# Reading a nanobody interface on a YceI family protein

The target was a YceI family protein from Thermonema, possibly a single domain of it: MKPLFKKYGLYCLLLCLPAWAWAQPGWKVEDYSIHFKIKNAGFYVDGTLNDLEASIAFDPATLKGKIEASVGVATINTDNRTRDKHLLSADYFDAARFPRIYMKSYDFKRAKSGNYIGYFYLTIKDVTRQVTVPFKFDGKTFDGYLEINRRDFGVGDKSWILSDMVKVFIRVNVSRLKN

The starting binder was a 126-residue nanobody: QVQLVESGGGSVQAGGSLRLSCAASGNISSFEAVGWFRQAPGKEREGVAALVRSRGSTYYADSVKGRFTVSLDNAKNTVYLQMNSLKPEDTALYYCAAFPDAFFMSEKSRSGFSYWGQGTQVTVSA

Modelled complex:
Amino acid sequence: MKPLFKKYGLYCLLLCLPAWAWAQPGWKVEDYSIHFKIKNAGFYVDGTLNDLEASIAFDPATLKGKIEASVGVATINTDNRTRDKHLLSADYFDAARFPRIYMKSYDFKRAKSGNYIGYFYLTIKDVTRQVTVPFKFDGKTFDGYLEINRRDFGVGDKSWILSDMVKVFIRVNVSRLKN
Amino acid sequence: QVQLVESGGGSVQAGGSLRLSCAASGNISSFEAVGWFRQAPGKEREGVAALVRSRGSTYYADSVKGRFTVSLDNAKNTVYLQMNSLKPEDTALYYCAAFPDAFFMSEKSRSGFSYWGQGTQVTVSA
Repeated sequence: MKPLFKKYGLYCLLLCLPAWAWAQPGWKVEDYSIHFKIKNAGFYVDGTLNDLEASIAFDPATLKGKIEASVGVATINTDNRTRDKHLLSADYFDAARFPRIYMKSYDFKRAKSGNYIGYFYLTIKDVTRQVTVPFKFDGKTFDGYLEINRRDFGVGDKSWILSDMVKVFIRVNVSRLKN
Repeated sequence: QVQLVESGGGSVQAGGSLRLSCAASGNISSFEAVGWFRQAPGKEREGVAALVRSRGSTYYADSVKGRFTVSLDNAKNTVYLQMNSLKPEDTALYYCAAFPDAFFMSEKSRSGFSYWGQGTQVTVSA
């Protein structure tokens, strides 16, 4: 056992290099919109999130890549200044402790429609969940949609007039990074 | 700045009726939503009935649908809860609440964005 381990010890270190050395196409964010809707007392409240920080590597032909993004919680805008401040409190987003929402891809597949499905880790506050994001990509625009349950992340309590379900619409206009 | 005072609580036998009143000292019409919550001993507070003023729409917990009716008398600045076919499970301390923004109306509402009365006891005996 020990002689074999000594013989292959250097081999194991050399073999620890990632087999994946190929660069995936990178995409620069030119413009974006992150819009959400939640039903309150029978009507949708619209909101936006901004201060996007993103690294986008995605090959639509091979389905290989990595998309990592975050937004600033303090940028939340529901067109109501008092509401927006209250949403930053510990009962909702707790922005003093958790200033950013994160999404990180872990897989991509082609949808039956010929569009794509992204699989992401979504982190809100101290909670991370796996989410499925159907999206379109035409070489210029990523256009994605997801539904999340705010209570899974501790964003507000049970309410009988505010929906648990949040519809999220993500549009990102991009250009190909050179080289 | 707005004070809410509940009245009309009491003891009643199962199958009976009570009407709760919530008198407001300020302009209740300035709130988007008003409603009733209850808390039984050893249980969490829960929503019972609400009225959203902008639409005149009403909402009821499943446990009280068809038995309870919420209403508002703007002239008297008073919110009512008519409770019919009362059950022992309805025994609780009942609170009136007013919300400037209905968005934050929740079963575990906290101070800072809502106005609450001190509560009125309803006891339903078997």

Residues are numbered sequentially along each chain, without an antibody numbering scheme. The site on the target included a helical stretch (Thr82, Arg83, His86, Leu87), strand residues (Ile38, Asn40, Phe43, Val45) and loops carrying Ala41, Asn80, Asp91, Tyr92 and the run from Asp157 to Leu162. The binder approached it with its CDR2 and CDR3 loops.

Every structure and every change in binding described here came from computation, with nothing measured at the bench. Each step edited the best design so far, called the incumbent, and was compared with it.

## Step 1: F104V and R110Y

Basically, F104V with R110Y pushed predicted binding sharply downward. In the binder's CDR3, Phe104 had rested against the target's Arg83, His86, Leu87 and Tyr92, while Arg110 had formed a salt bridge with target Asp91. The variant could not be placed reliably on the target. Valine has far less surface than phenylalanine, and tyrosine lacks arginine's charge, so either edit could have contributed. The starting design remained the incumbent.

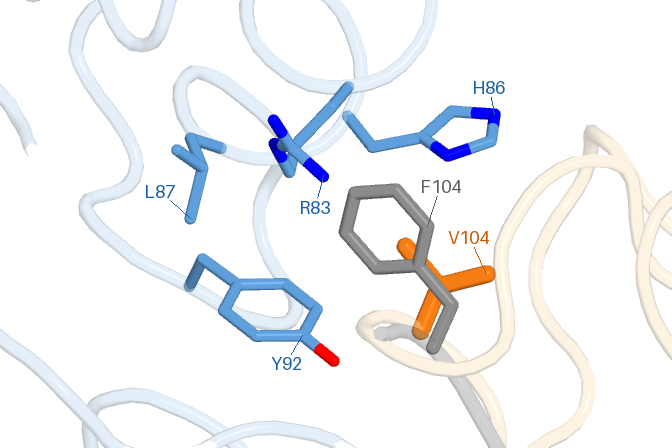
F104V beside target Arg83, His86, Leu87 and Tyr92, with the old side chain gray, the new one orange and the target's residues blue. These views use one predicted model apiece and draw its polar contacts as dashes; a bond that most other predictions lack is treated as absent in the text.

## Step 2: S111G

I'd call S111G about neutral for predicted binding to the target. Neither serine nor glycine at this CDR3 position kept up a contact with the target. Glycine gives a backbone more freedom, but that seemed to matter little here, and the edit was not kept.

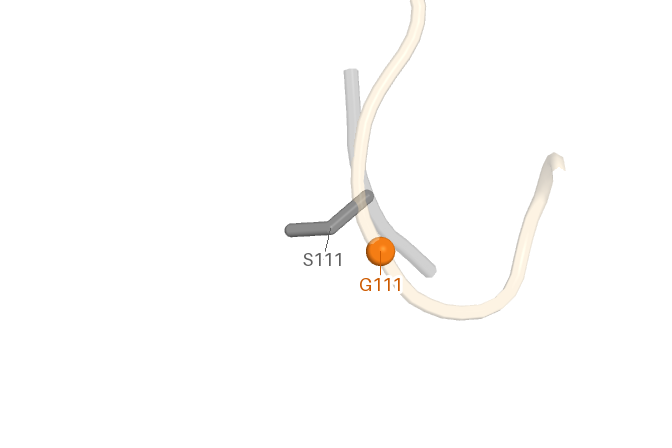
S111G, with no target residue near enough to be drawn.

## Step 3: D101R

Following D101R, the modelled complex showed severely impaired binding. The binder's Asp101, in CDR3, had formed a salt bridge with target Arg83, and the variant had no dependable bound arrangement. Arginine probably put a long, positively charged side chain beside another of the same kind. The edit was discarded.

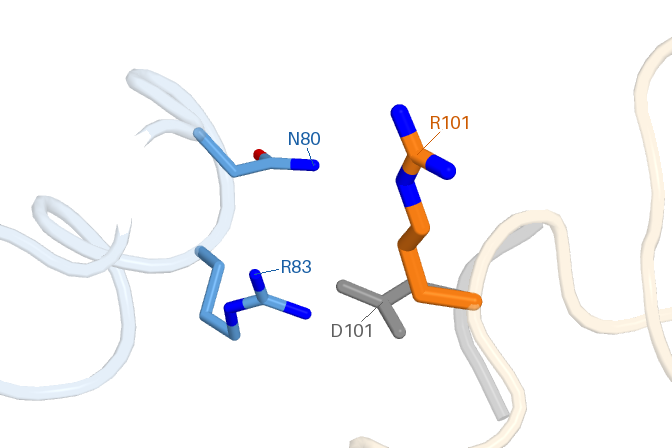
D101R with target Asn80 and Arg83.

## Step 4: R55T and F104L

Bearing R55T and F104L, the binder was predicted to bind the target much less strongly. Its Arg55, in CDR2, had lain against target Phe43, and its Phe104 had met the helix and Tyr92. No trustworthy complex emerged for the variant. Threonine has a much shorter reach than arginine, and leucine is hydrophobic but has no flat ring. The two possible losses could not be separated, and the incumbent stood.

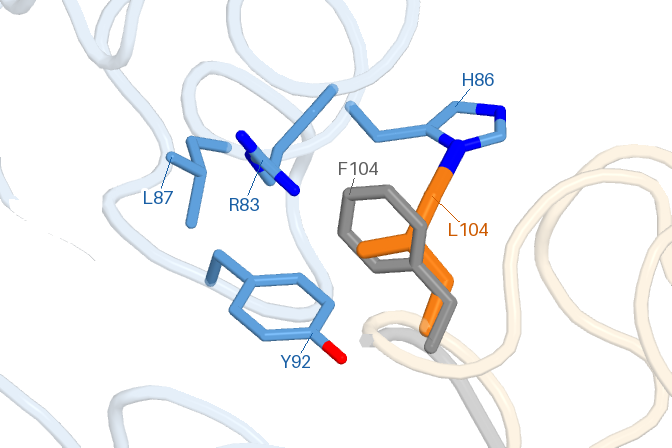
F104L with target Arg83, His86, Leu87 and Tyr92.

## Step 5: V52A

Basically, V52A drove predicted binding a long way down. The binder's Val52, in CDR2, had touched target Ala41, and with alanine there the binder's placement became uncertain. Removing just two methyl groups was enough, which suggested that this small hydrophobic contact, or the support valine gave its own loop, needed more bulk than alanine offered. Valine stayed.

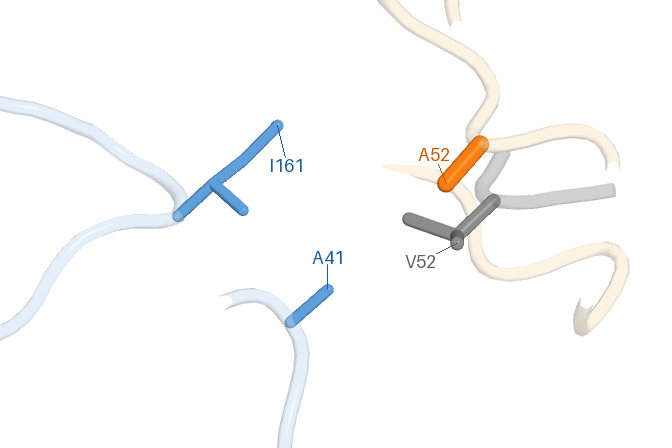
V52A with target Ala41 and Ile161.

## Step 6: S29R and D101L

I'd call S29R with D101L a winner for predicted binding. Binder position 29, in CDR1, had no lasting target contact before or after. In CDR3, Leu101 gave up aspartate's salt bridge and instead packed against target Thr82 and Arg83. The bridge between binder Arg110 and target Asp91 also disappeared.

The design thus improved while losing two salt bridges. Exposed charge pairs often contribute little because both partners must shed water, and leucine may have suited the methyl group of Thr82 and the hydrocarbon stem of Arg83. This step could not apportion credit between the edits, and both entered the new incumbent.

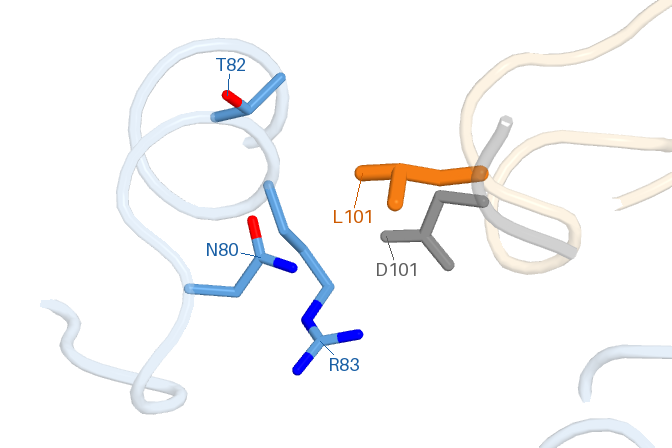
D101L with target Asn80, Thr82 and Arg83.

## Step 7: F104E and E107D

Following F104E and E107D, both in CDR3, the complex showed weaker predicted binding. The binder's Glu104 hydrogen-bonded to target His86 and still touched Tyr92, but lacked phenylalanine's contacts with Arg83 and Leu87. In the incumbent, binder Glu107 had lain along target Lys158, Ser159 and Trp160, with a hydrogen bond between its backbone and that of Lys158. The shorter Asp107 held none of these contacts.

Elsewhere, the binder's Val52, Ala61 and Leu101 picked up target Ala41, Trp160 and His86, respectively, while its Phe103 lost Asn40 and Val45. The gains apparently did not repay the lost packing, and neither edit was kept.

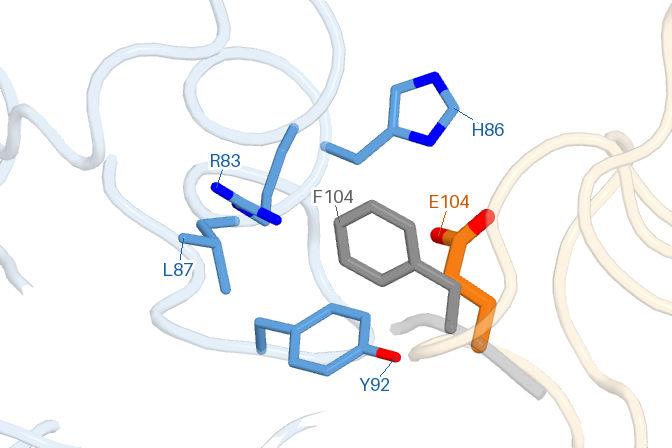
F104E with target Arg83, His86, Leu87 and Tyr92.

## Step 8: F104Y and E107A

Bearing F104Y and E107A, the binder was expected to hold the target far less tightly, and it had no convincing position on the site. Tyrosine preserved the ring at binder position 104 but added a hydroxyl that might have been hard to accommodate. Alanine removed most of the side chain that had lain along the target's Lys158 to Trp160 loop. Either could have been responsible, and both were dropped.

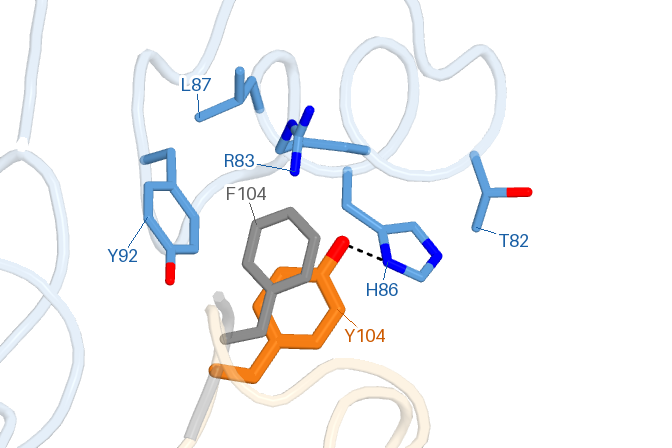
F104Y with target Thr82, Arg83, His86, Leu87 and Tyr92.

## Step 9: L101M

Basically, L101M pushed computed binding downward. Methionine touched target Thr82 and Arg83 just as leucine had, but binder Phe103 lost its packing on target Leu87, and binder Glu107 lost its packing on Lys158. The longer, more flexible side chain may have seated CDR3 differently, suggesting that shape mattered here as well as hydrophobicity. Leucine was retained.

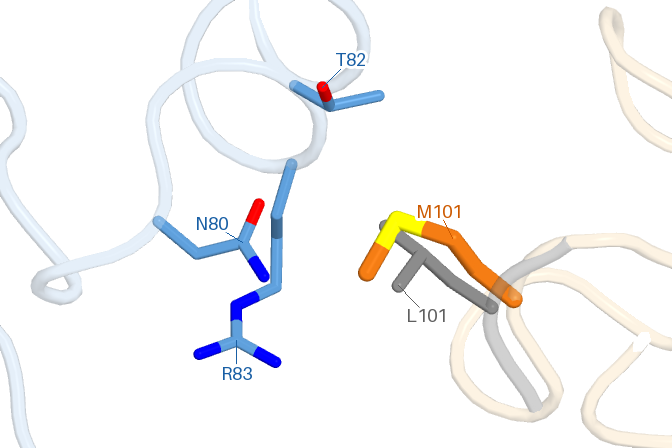
L101M with target Asn80, Thr82 and Arg83.

## Step 10: F103V and F104Q

I'd call F103V with F104Q a heavy loser for predicted binding. The binder's Phe103 had reached across the site to target Ile38, Asn40, Val45, Arg83, Leu87 and Leu162, with Phe104 against the helix beside it. Replacing these rings with a small side chain and a polar one left no credible complex. Lost hydrophobic packing was the likely cause, though each edit's share was unknown. The incumbent was unchanged.

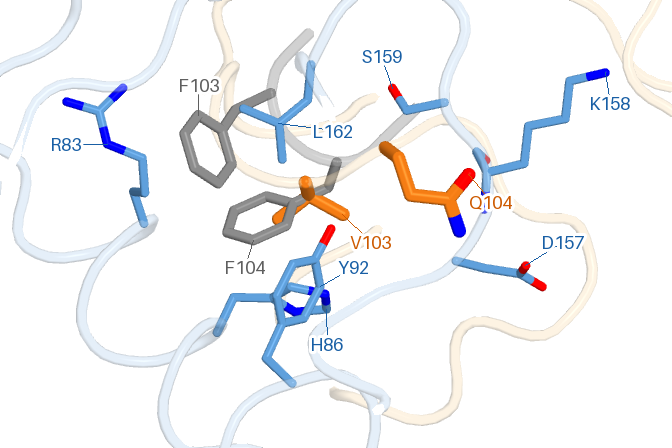
F103V and F104Q with target Arg83, His86, Tyr92, Asp157, Lys158, Ser159 and Leu162.

## Step 11: Y59R and A102Y

Following Y59R and A102Y, predicted binding was badly impaired. The binder's Tyr59, in CDR2, had leaned on target Trp160 and Ile161, and its Ala102, in CDR3, had also touched Ile161. The variant's placement was too uncertain to show new contacts. Arginine may have brought unwelcome charge to a hydrophobic patch, or tyrosine may have crowded a space that suited alanine. Neither edit was carried forward.

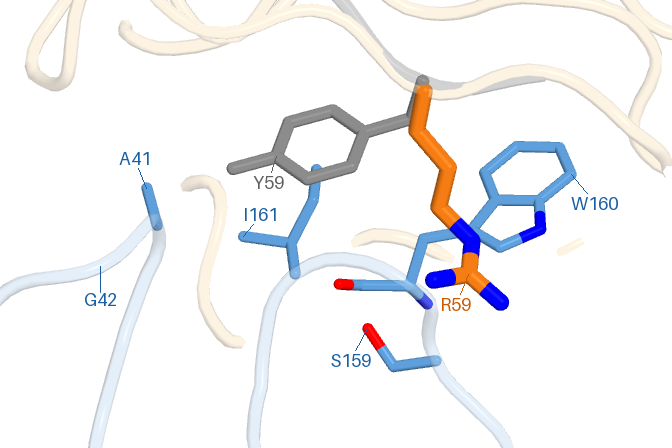
Y59R, with the variant laid onto the earlier design's pose, beside target Ala41, Gly42, Ser159, Trp160 and Ile161.

## Step 12: F103L

Bearing F103L, the binder was predicted to bind much more weakly, again without a reliable bound position. This edit isolated binder position 103. Leucine kept the hydrophobic character, but presumably could not span the target's Ile38, Val45, Leu87 and Leu162 as the broad phenyl ring had. Phenylalanine stayed.

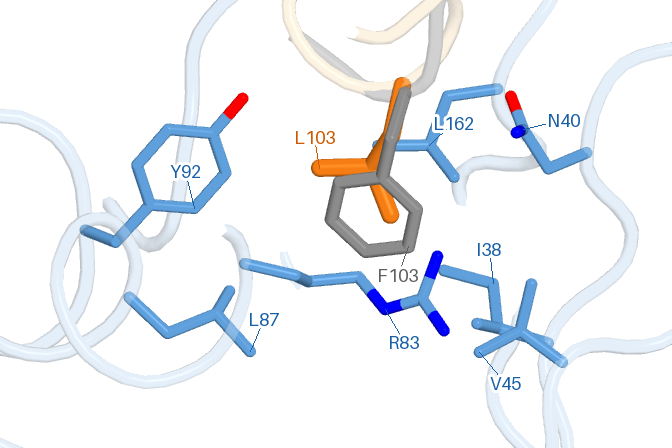
F103L with target Ile38, Asn40, Val45, Arg83, Leu87, Tyr92 and Leu162.

## Step 13: R53I

Basically, R53I pushed predicted binding upward. Neither arginine nor isoleucine at this CDR2 position made a persistent target contact, so direct contacts did not explain the gain. The neighbouring binder residue Val52 did recover its packing on target Ala41, which had lapsed since the starting design. The branched isoleucine may have helped position the loop. This variant became the incumbent.

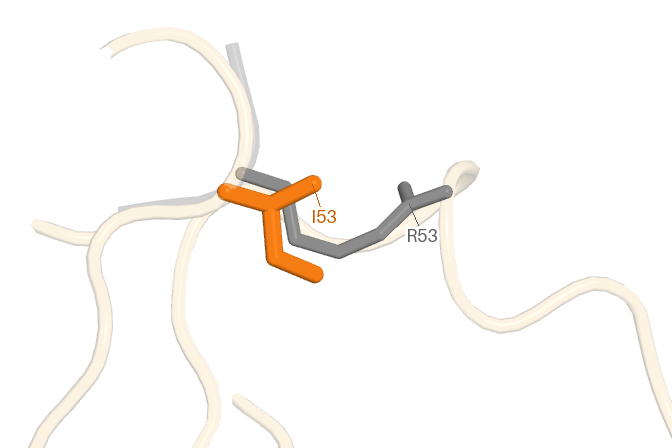
R53I, with no target residue close enough to appear.

## Step 14: V52L and L101D

I'd call V52L with L101D a loser by a wide margin for modelled binding. The binder's Val52 had touched target Ala41 and Ile161, whereas Leu52 kept only Ala41. Asp101 restored the salt bridge with target Arg83 but gave up leucine's packing on Thr82 and Arg83. The restored charge pair did not rescue the design, and both edits were discarded.

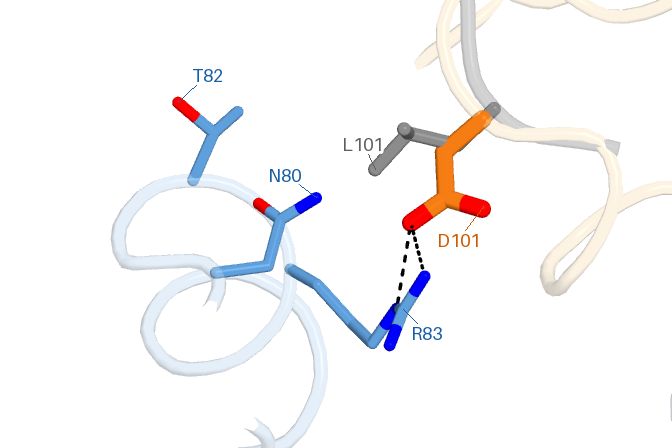
L101D with target Asn80, Thr82 and Arg83.

## Step 15: V52L

Following V52L alone, the complex showed essentially unchanged predicted binding. Leucine only grazed target Ala41 and Ile161. The binder also lost the packing of Phe103 on target Ile38 and of Met105 on Ile161, along with Glu107's hydrogen bond to Trp160, yet these changes carried no evident cost. Valine was kept. Because V52L was tolerated by itself, the drop in step 14 pointed to L101D, at least alongside Leu52.

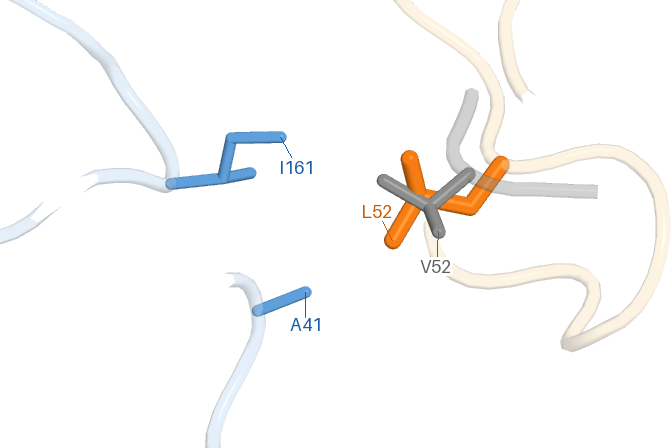
V52L with target Ala41 and Ile161.

## The resulting design

The best design came from step 13 and carried S29R, R53I and D101L. Its interface was modelled with confidence, and its predicted binding was far better than at the start.

Its sequence was: QVQLVESGGGSVQAGGSLRLSCAASGNIRSFEAVGWFRQAPGKEREGVAALVISRGSTYYADSVKGRFTVSLDNAKNTVYLQMNSLKPEDTALYYCAAFPLAFFMSEKSRSGFSYWGQGTQVTVSA

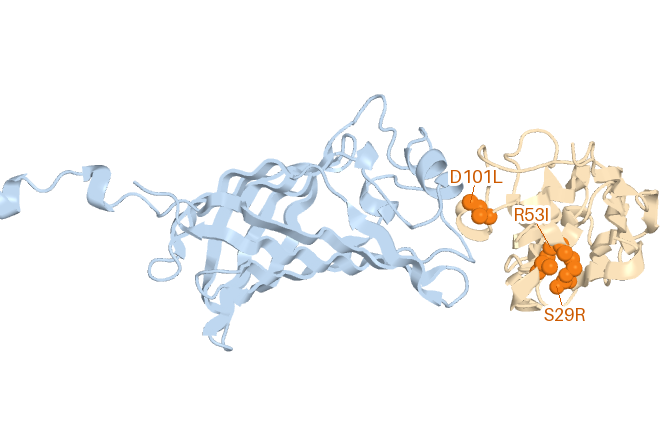
The whole final complex, with the target pale blue, the binder pale orange and the side chains that differ from the start as orange spheres.

## What this target wants from a binder

The predictions favored a hydrophobic centre in CDR3. Binder Phe103 bridged the target's strands, helix and Leu162, and even leucine was a poor substitute. Binder Phe104 covered Arg83, His86, Leu87 and Tyr92; every variant replacing it fared worse, although each carried a second edit. At binder position 101, leucine against Thr82 and Arg83 was preferred to methionine and apparently to aspartate, while arginine was strongly disfavored.

In CDR2, the predictions favored valine or leucine over alanine at position 52, and isoleucine over arginine at the non-contacting position 53. Binder Arg55 lay against target Phe43, while Tyr59, Ala102, Met105 and Glu107 held the target's Lys158 to Ile161 loop, the last two partly through backbone hydrogen bonds. These are sensible to preserve, though none was tested alone. Overall, the predictions favored close-fitting nonpolar side chains, and argued against shrinking the central rings or trading their neighbours' packing for a salt bridge.